Student: Methionine recurs throughout the site on this target, a transporter or perhaps one domain of it.

The target sequence is: MKPVKYLMLSLLGMSLHVSAQTTVDDAWVRATVPGQPSSGAFMRITSTTDSKLLSVTSPVAKNVQIHQMKMENDVMSMGPVQAVALPAGKTVVLQPEGYHVMLIDLNGQIKEGDTVPLTLTVEDATGTKETLDVQATARSLNGMPMHHKDKHGNDAMHDHGAMHDHGAMH

The starting nanobody, our first template, is: QLQLVESGGGLVQAGGSMRLSCAASGFTLFFAAGWHRQAPGKQRELVAKIFFGFGFYDDSVKGRFTISRDNTKNTVYLQMNSLKVEDTAVYYCAAFDWSGGGSDQYWGQGTQVTVSS

Predicted starting complex, target first:
């Protein structure tokens, strides 16, 4: 059925355009020392429609959770969340202070320069789910991506233009 | 038994330096630890925190204080330079025991820092 092949190719092209509704940039994982049981994954996520990040998985850890760290009434709190909102067209930054991905019960050491596969599940406003395969780079503190500005110049998080402001500690 | 023990406090002249230590037993300081302080008649406030190896600081101490971690000793430090009289407080170490989904925050008993003019 030759016409079906040409139609299938057109649909694949259209599907690729539709499947590009969510993009992930600057994905990285904190490298570990030997025997370290946990690490974190960080990234920038942009969706073209109102969406939410439901989950992340990775073969490098037995348990992967999305966490939020926040300050309330001068008390630091951190714990799992069920989803991260991705407002249409807005880049959401997963970073150590704020939302981030916890890699718990690591299967082995993550060395600087390793490629760490992450699989994200994103749900759009219609309830349709997509999965994204992301290759994150393992980095040490010395290999952190450079961010040229931050409101307050924090040494860890204002890599490459991501905004981070700890004035909320007051 | 889960414990945090602070040490290194004492009396110091303004402009001087001091290092506080916080040793953990019964859990590992991998993810999050911090230093808080409470001056007489004031509420406890966060001074510095360390999270995935990144240090974060209250504006009042930024550039003067440095938080760090020695994973081999399960110890967190607060290096305090250019000390001011307003830094006088009891300093408390806090950490999370994150060993499987818990969010328990633990506190030490505190160490006194007194900065004289």
């Amino acid at each position: 059925m030759k016409p079906v092949k040409y139609l299938m190719l057109s649909l694949l092209g259209m599907s690729l355009h539709v499947s590009a509704q969510t993009t992930v940039d600057d994905a990285w994982v904190r490298a570990t020392v030997p025997g370290q049981p946990s690490s974190g994954a960080f990234m920038r996520i942009t969706s073209t429609t109102d969406s939410k990040l439901l989950s992340v998985t990775s073969p490098v850890a037995k348990n992967v959770q999305i966490h939020q760290m926040k300050m309330e009434n001068d008390v630091m709190s951190m714990g799992p969340v069920q989803a991260v909102a991705l407002p249409a067209g807005k880049t959401v930054v997963l970073q150590p202070e704020g939302y981030h991905v916890m890699l718990i019960d690591l299967n082995g050491q993550i060395k600087e320069g390793d490629t760490v596969p992450l699989t994200l599940t994103v749900e759009d406003a219609t309830g349709t789910k997509e999965t994204l395969d992301v290759q994150a780079t393992a980095r040490s503190l010395n290999g952190m991506p450079m961010h040229h500005k931050d409101k307050h110049g924090n040494d860890a998080m204002h890599d490459h233009g991501a905004m981070h402001d700890h004035g909320a500690m007051h | 038994q889960l414990q945090l023990v602070e040490s290194g406090g004492g009396l110091v002249q303004a402009g001087g330096s001091m290092r506080l230590s916080c040793a953990a037993s019964g859990f590992t300081l991998f993810f999050a630890a911090g230093w808080h302080r409470q001056a007489p008649g004031k509420q406890r406030e966060l001074v510095a925190k360390i999270f995935f190896g990144f240090g974060f600081y209250d504006d009042s101490v930024k550039g003067r204080f440095t938080i760090s971690r020695d994973n081999t000793k399960n110890t967190v430090y607060l290096q305090m330079n250019s000390l001011k009289v307003e830094d006088t407080a009891v300093y408390y170490c806090a950490a999370f025991d994150w060993s499987g989904g818990g969010s328990d925050q633990y506190w030490g008993q505190g160490t006194q820092v007194t900065v004289s003019s």

Tutor: The structures and their estimated effects on binding are all computational predictions, not yet tested by experiment. Numbering runs sequentially along each chain, not by an antibody scheme, and all changes are in the binder.

Student: The first candidate changes CDR2: G to A at position 53, G to I at 55 and D to P at 58. Only G53 reaches the target, grazing L141.

Tutor: It ranks lower, with no reliable pose. Losing glycines or adding proline may distort the loop.

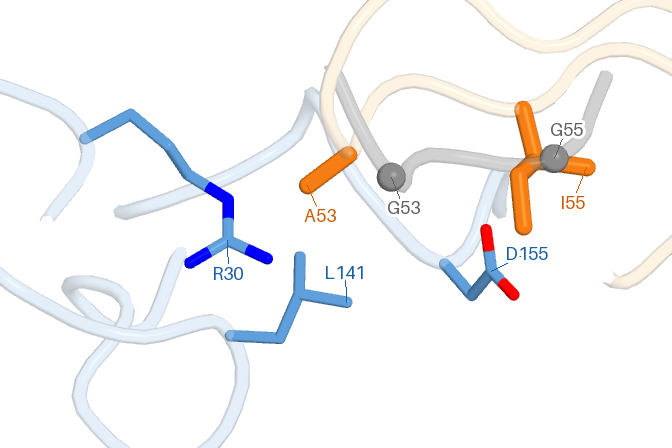
G to A at position 53 and G to I at 55, overlaid on the template's pose, with old side chains gray, new ones orange and target R30, L141 and D155 blue. Each close-up shows one of several predicted models, with close polar atoms joined by dashes; the text follows the consensus of the predictions, so the two can differ.

Student: What about F to Y at positions 31 and 52? In CDR1, F31 touches target S38 and M102; in CDR2, F52 lies against target S39, G40, F42, H100 and M102, its backbone hydrogen-bonded to R30.

Tutor: That is predicted to be damaging, and the pose is uncertain. A hydroxyl may be costly to bury at either position.

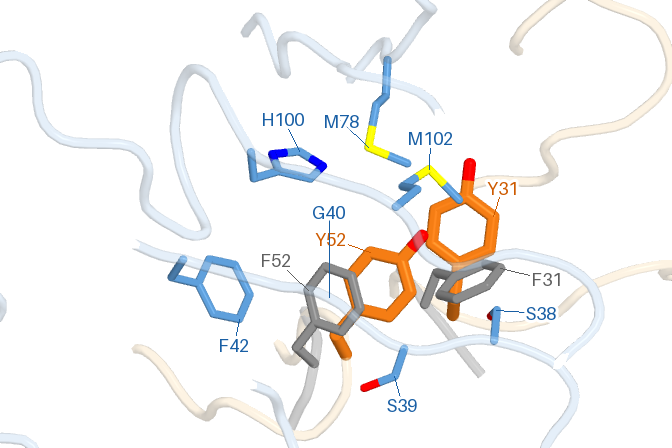
F to Y at positions 31 and 52, with target S38, F42, H100 and M102.

Student: And F to T at position 31, F to L at 54 and D to V at the noncontacting 58? F31 meets target S38 and M102, and F54 meets W28, P96, L141 and M144.

Tutor: The ranking hardly moves, so the template stays. T31 only brushes its neighbors, and L54 keeps target P96 and M144. A new hydrogen bond from binder S103 to the target's M78 backbone may compensate.

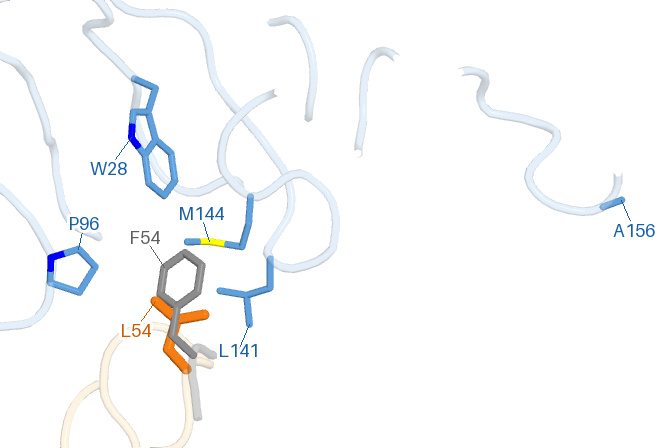
F to L at position 54, with target W28, P96, L141 and M144.

Student: Suppose we take Y to D at position 57, which lacks steady contact, and F to R at 96, in CDR3 against target M76 and S77?

Tutor: The pair is predicted to be tolerated, but isn't kept. R96 hydrogen-bonds to the target's M76 backbone, while a shifted pose brings binder R69 near target R30. Repulsion may offset the bond.

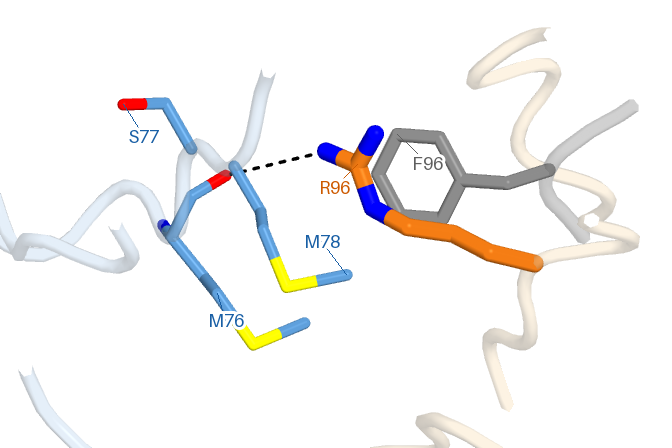
F to R at position 96, with target M76, S77 and M78.

Student: How about F to N at position 30 and F to M at 54? F30 rests on target Q36 and P37, and F54 on the W28 patch.

Tutor: It ranks about level, leaving the template in place. Without a trustworthy pose, contacts can't say why.

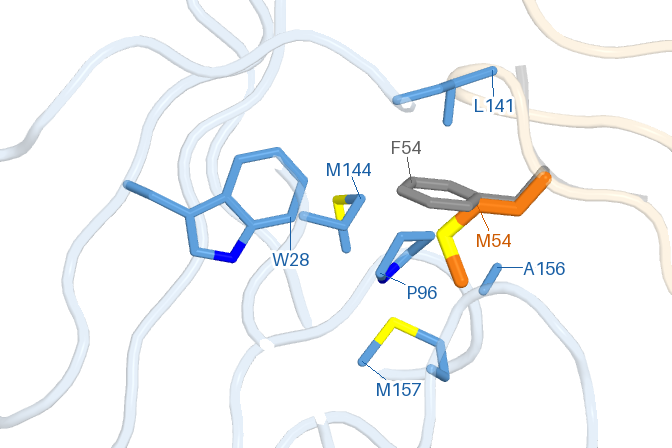
F to M at position 54, overlaid on the template's pose, with target W28, P96 and L141.

Student: What if F to Y at position 52, in the pocket by target F42, comes with G to A at 53, by target L141?

Tutor: The expected result is a weaker binder. No dependable pose emerges. This turn may lack room for extra atoms, though neither change is tested alone.

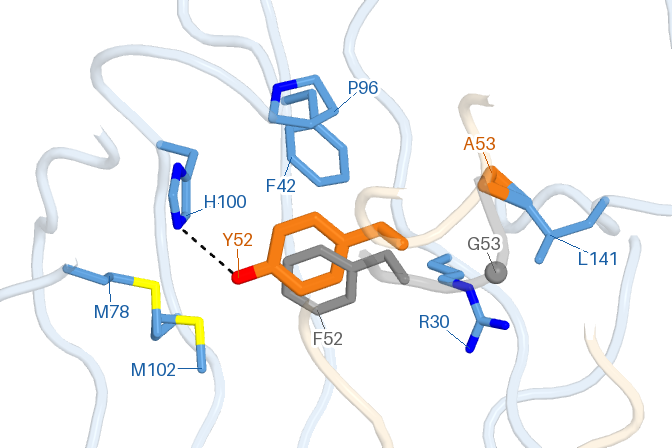
F to Y at position 52 and G to A at 53, with target R30, F42 and L141.

Student: Next come T to S at position 28, L to D at 29 and F to I at 51. The CDR1 pair has no steady contact; F51 touches target M69, M78, P96 and H100.

Tutor: This ranks higher and becomes the template. S28 grazes target P37, while D29 rests on it and hydrogen-bonds to S38. I51 keeps target M69 and P96. As the pose shifts, the backbones of binder L46 and G55 bond to target D74 and D155, respectively. Aspartate suits a serine partner, and the smaller I51 may allow resettling, but the credit can't be divided.

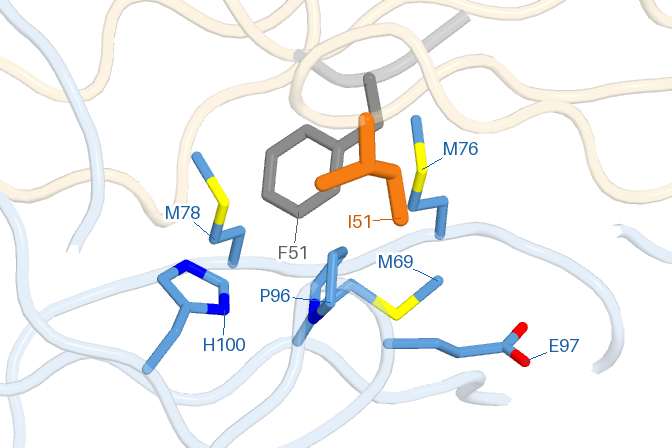
F to I at position 51, with target M69, M78, P96 and H100.

Student: In CDR3, what of F to L at position 96 and W to L at 98? F96 contacts target M76 and S77; W98 covers target H67, M78, M102 and I104.

Tutor: Together they are predicted to be advantageous, and both carry forward. L96 adds target M69, while L98 merely skims the surface. Binder H36 bonds to the target's D74 backbone, and binder I51 and Q105 reach target E97 and V75, though contacts with target M71 and H152 go. Smaller hydrophobic side chains may nestle better among the flexible methionines.

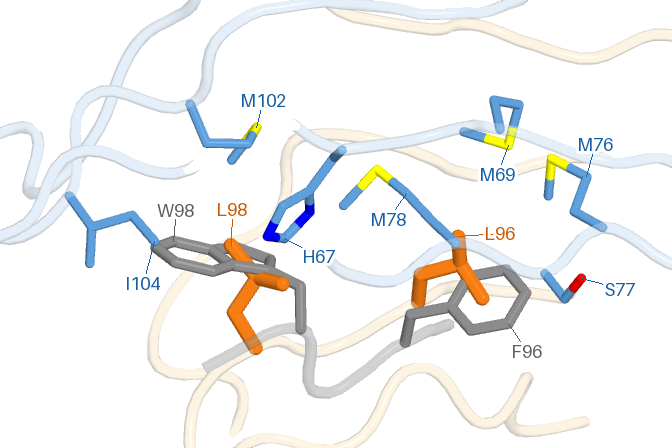
F to L at position 96 and W to L at 98, with target H67, M69, M76 and M78.

Student: Then D to I at position 29 and G to I at 53? D29 engages target P37 and S38; G53 grazes target L141.

Tutor: That ranks far lower, with no credible pose. Isoleucine cannot make aspartate's hydrogen bond, and it may crowd the turn at 53.

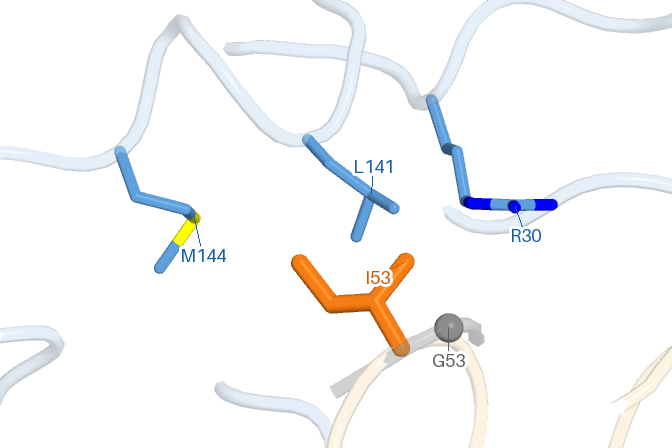
G to I at position 53, with target R30, L141 and M144.

Student: Consider G to L at position 101 and S to V at 103, in CDR3. G101 has no steady partner; S103 touches target M78 and bonds to its backbone.

Tutor: They are predicted to be tolerated, and the template stands. L101 stays free, and V103 touches target M78 without the bond. New contacts from binder L46 and W107 to target M71 and V75 may balance the losses.

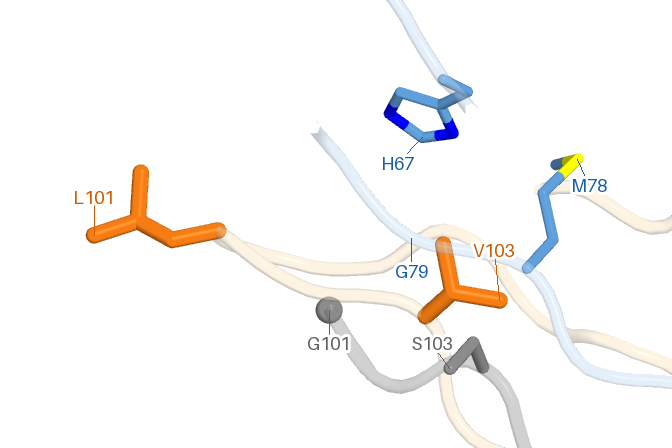
G to L at position 101 and S to V at 103, with target H67, M78 and G79.

Student: What about F to I at position 31, F to Y at 56 and Q to N at 105? F31 now meets target M78 and M102, F56 meets E97, and Q105 touches V75 and M76, bonding to the latter's backbone.

Tutor: The candidate is superior by the score and becomes the template. I31 makes only light contact, Y56 stays on target E97, and N105 keeps the bond while binder W107 takes over target V75. Trimming bulk may improve the seating, but no change is isolated.

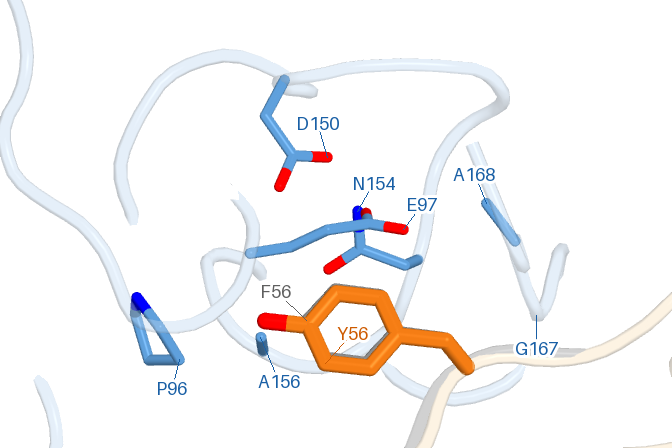
F to Y at position 56, the old binder overlaid on the new pose, with target P96 and E97.

Student: And I to V at position 31 with S to V at 103? I31 brushes target S38, M78 and M102; S103 bonds to the M78 backbone.

Tutor: It ranks about the same and isn't adopted. Both valines lean on target M78. Packing gained, including binder D29 on target P37, may make up for the lost hydrogen bonding.

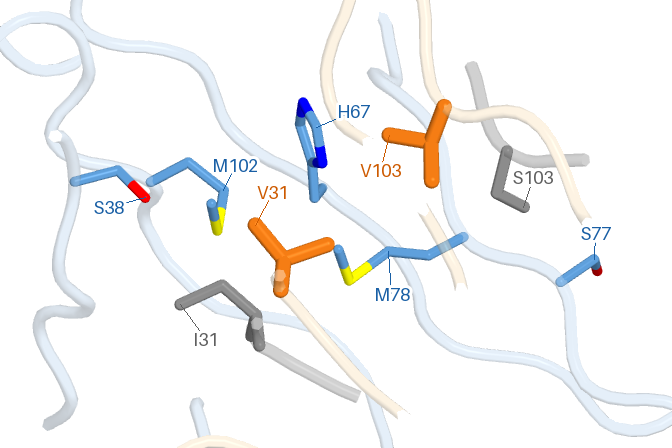
I to V at position 31 and S to V at 103, with target S38, M78 and M102.

Student: How do F to I at position 30, G to T at 55 and Y to F at 56 fare? Only Y56 now has a steady partner, target E97.

Tutor: They rank lower. The pose shifts, but F56 still meets target E97 and the others stay free, so contacts don't explain it.

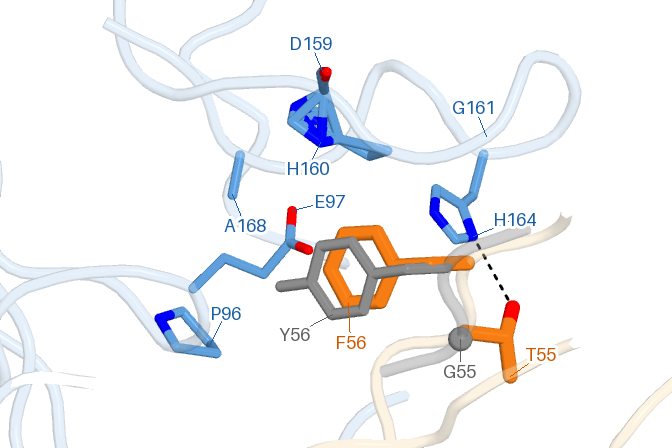
G to T at position 55 and Y to F at 56, with target P96 and E97.

Student: Take I to V at position 31, G to P at 55 and D to Y at 97. Only I31 touches the target, lightly, around M78.

Tutor: The result is inferior by the score. V31 rests on target M78, and P55 and Y97 find no partner. Despite gains elsewhere, binder K49 and L98 lose their packing against target E97 and M78. Proline may bend CDR2 unfavorably.

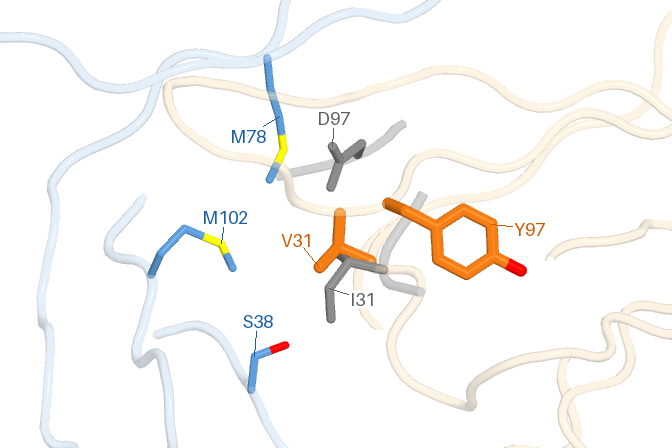
I to V at position 31 and D to Y at 97, with target S38, M78 and M102.

Student: What if I to V at position 31 joins G to L at 101? I31 skims the target's M78 area, and G101 grazes target P80.

Tutor: This is expected to be a weaker binder. V31 keeps the light contacts and L101 has no steady ones. Each change appears in a tolerated candidate earlier, and the contacts offer no clear cause.

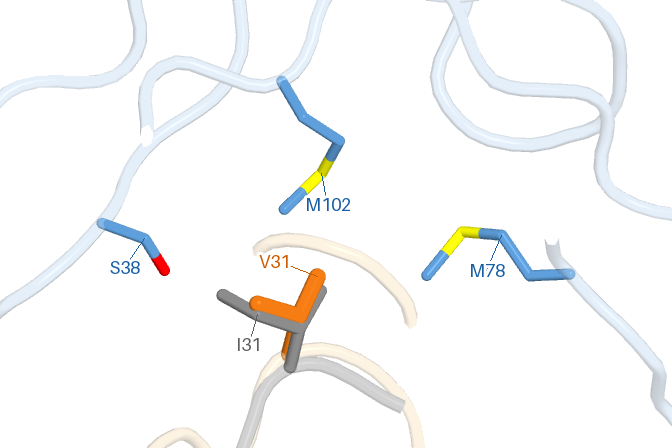
I to V at position 31, with target S38, M78 and M102.

Student: And A to Y at position 32, G to A at the noncontacting 55 and Y to R at 56? A32 brushes target M76 and M78; Y56 lies on target E97.

Tutor: These are predicted to be damaging. Y32 presses on target M76, but A55 and R56 have no steady partner. Binder H36 loses its bond to target D74, and binder K49 its packing with M76 and E97. The bulky tyrosine may push the surfaces apart.

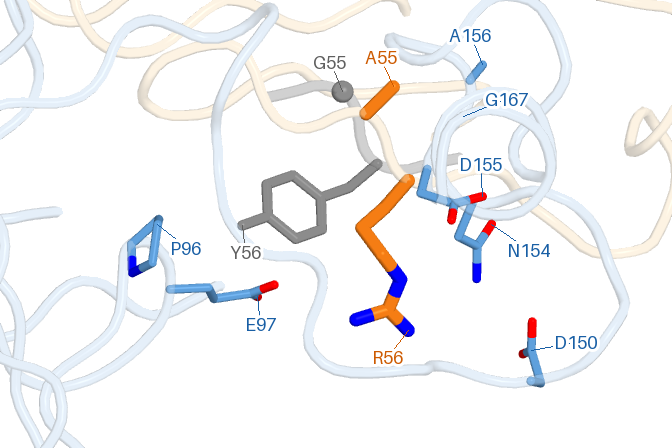
G to A at position 55 and Y to R at 56, with target P96 and E97.

Student: Which design comes out best overall?

Tutor: The template carrying S28, D29, I31, I51, Y56, L96, L98 and N105. It ranks far higher than the start, with a confidently predicted interface.

Its sequence is: QLQLVESGGGLVQAGGSMRLSCAASGFSDFIAAGWHRQAPGKQRELVAKIIFGFGYYDDSVKGRFTISRDNTKNTVYLQMNSLKVEDTAVYYCAALDLSGGGSDNYWGQGTQVTVSS

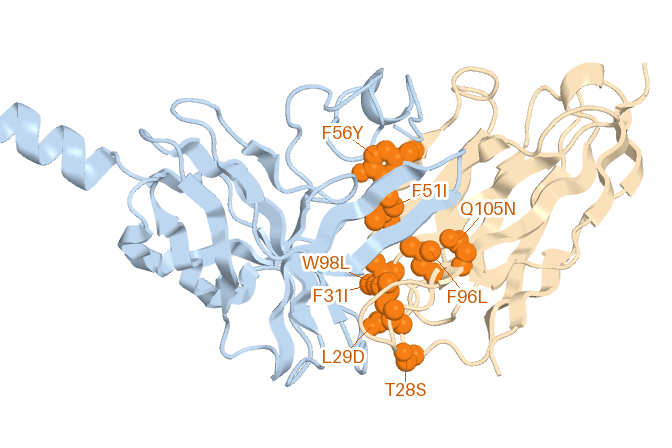
The final complex, target pale blue and binder pale orange, with side chains that differ from the start as orange spheres.

Student: So what does this target want from a binder?

Tutor: The predictions favor a largely hydrophobic CDR2: F52 against target F42, H100 and M102, I51 on M69 and P96, and F54, which seems more replaceable, on W28. Target E97 takes a salt bridge from binder K49 and packing from Y56. Along the target's M76 to M78 stretch, the predictions favor the leucine pair at binder positions 96 and 98 over the original aromatics. Hydrogen bonds surround this core, from binder D29 to target S38, and from binder H36, N105 and S103 to the target backbone at D74, M76 and M78.

The predictions disfavor tyrosine at binder position 52, replacing G53 or G55, and possibly bulk at 32 or a hydrophobic residue at 29, though each warning rests on changes made in combination.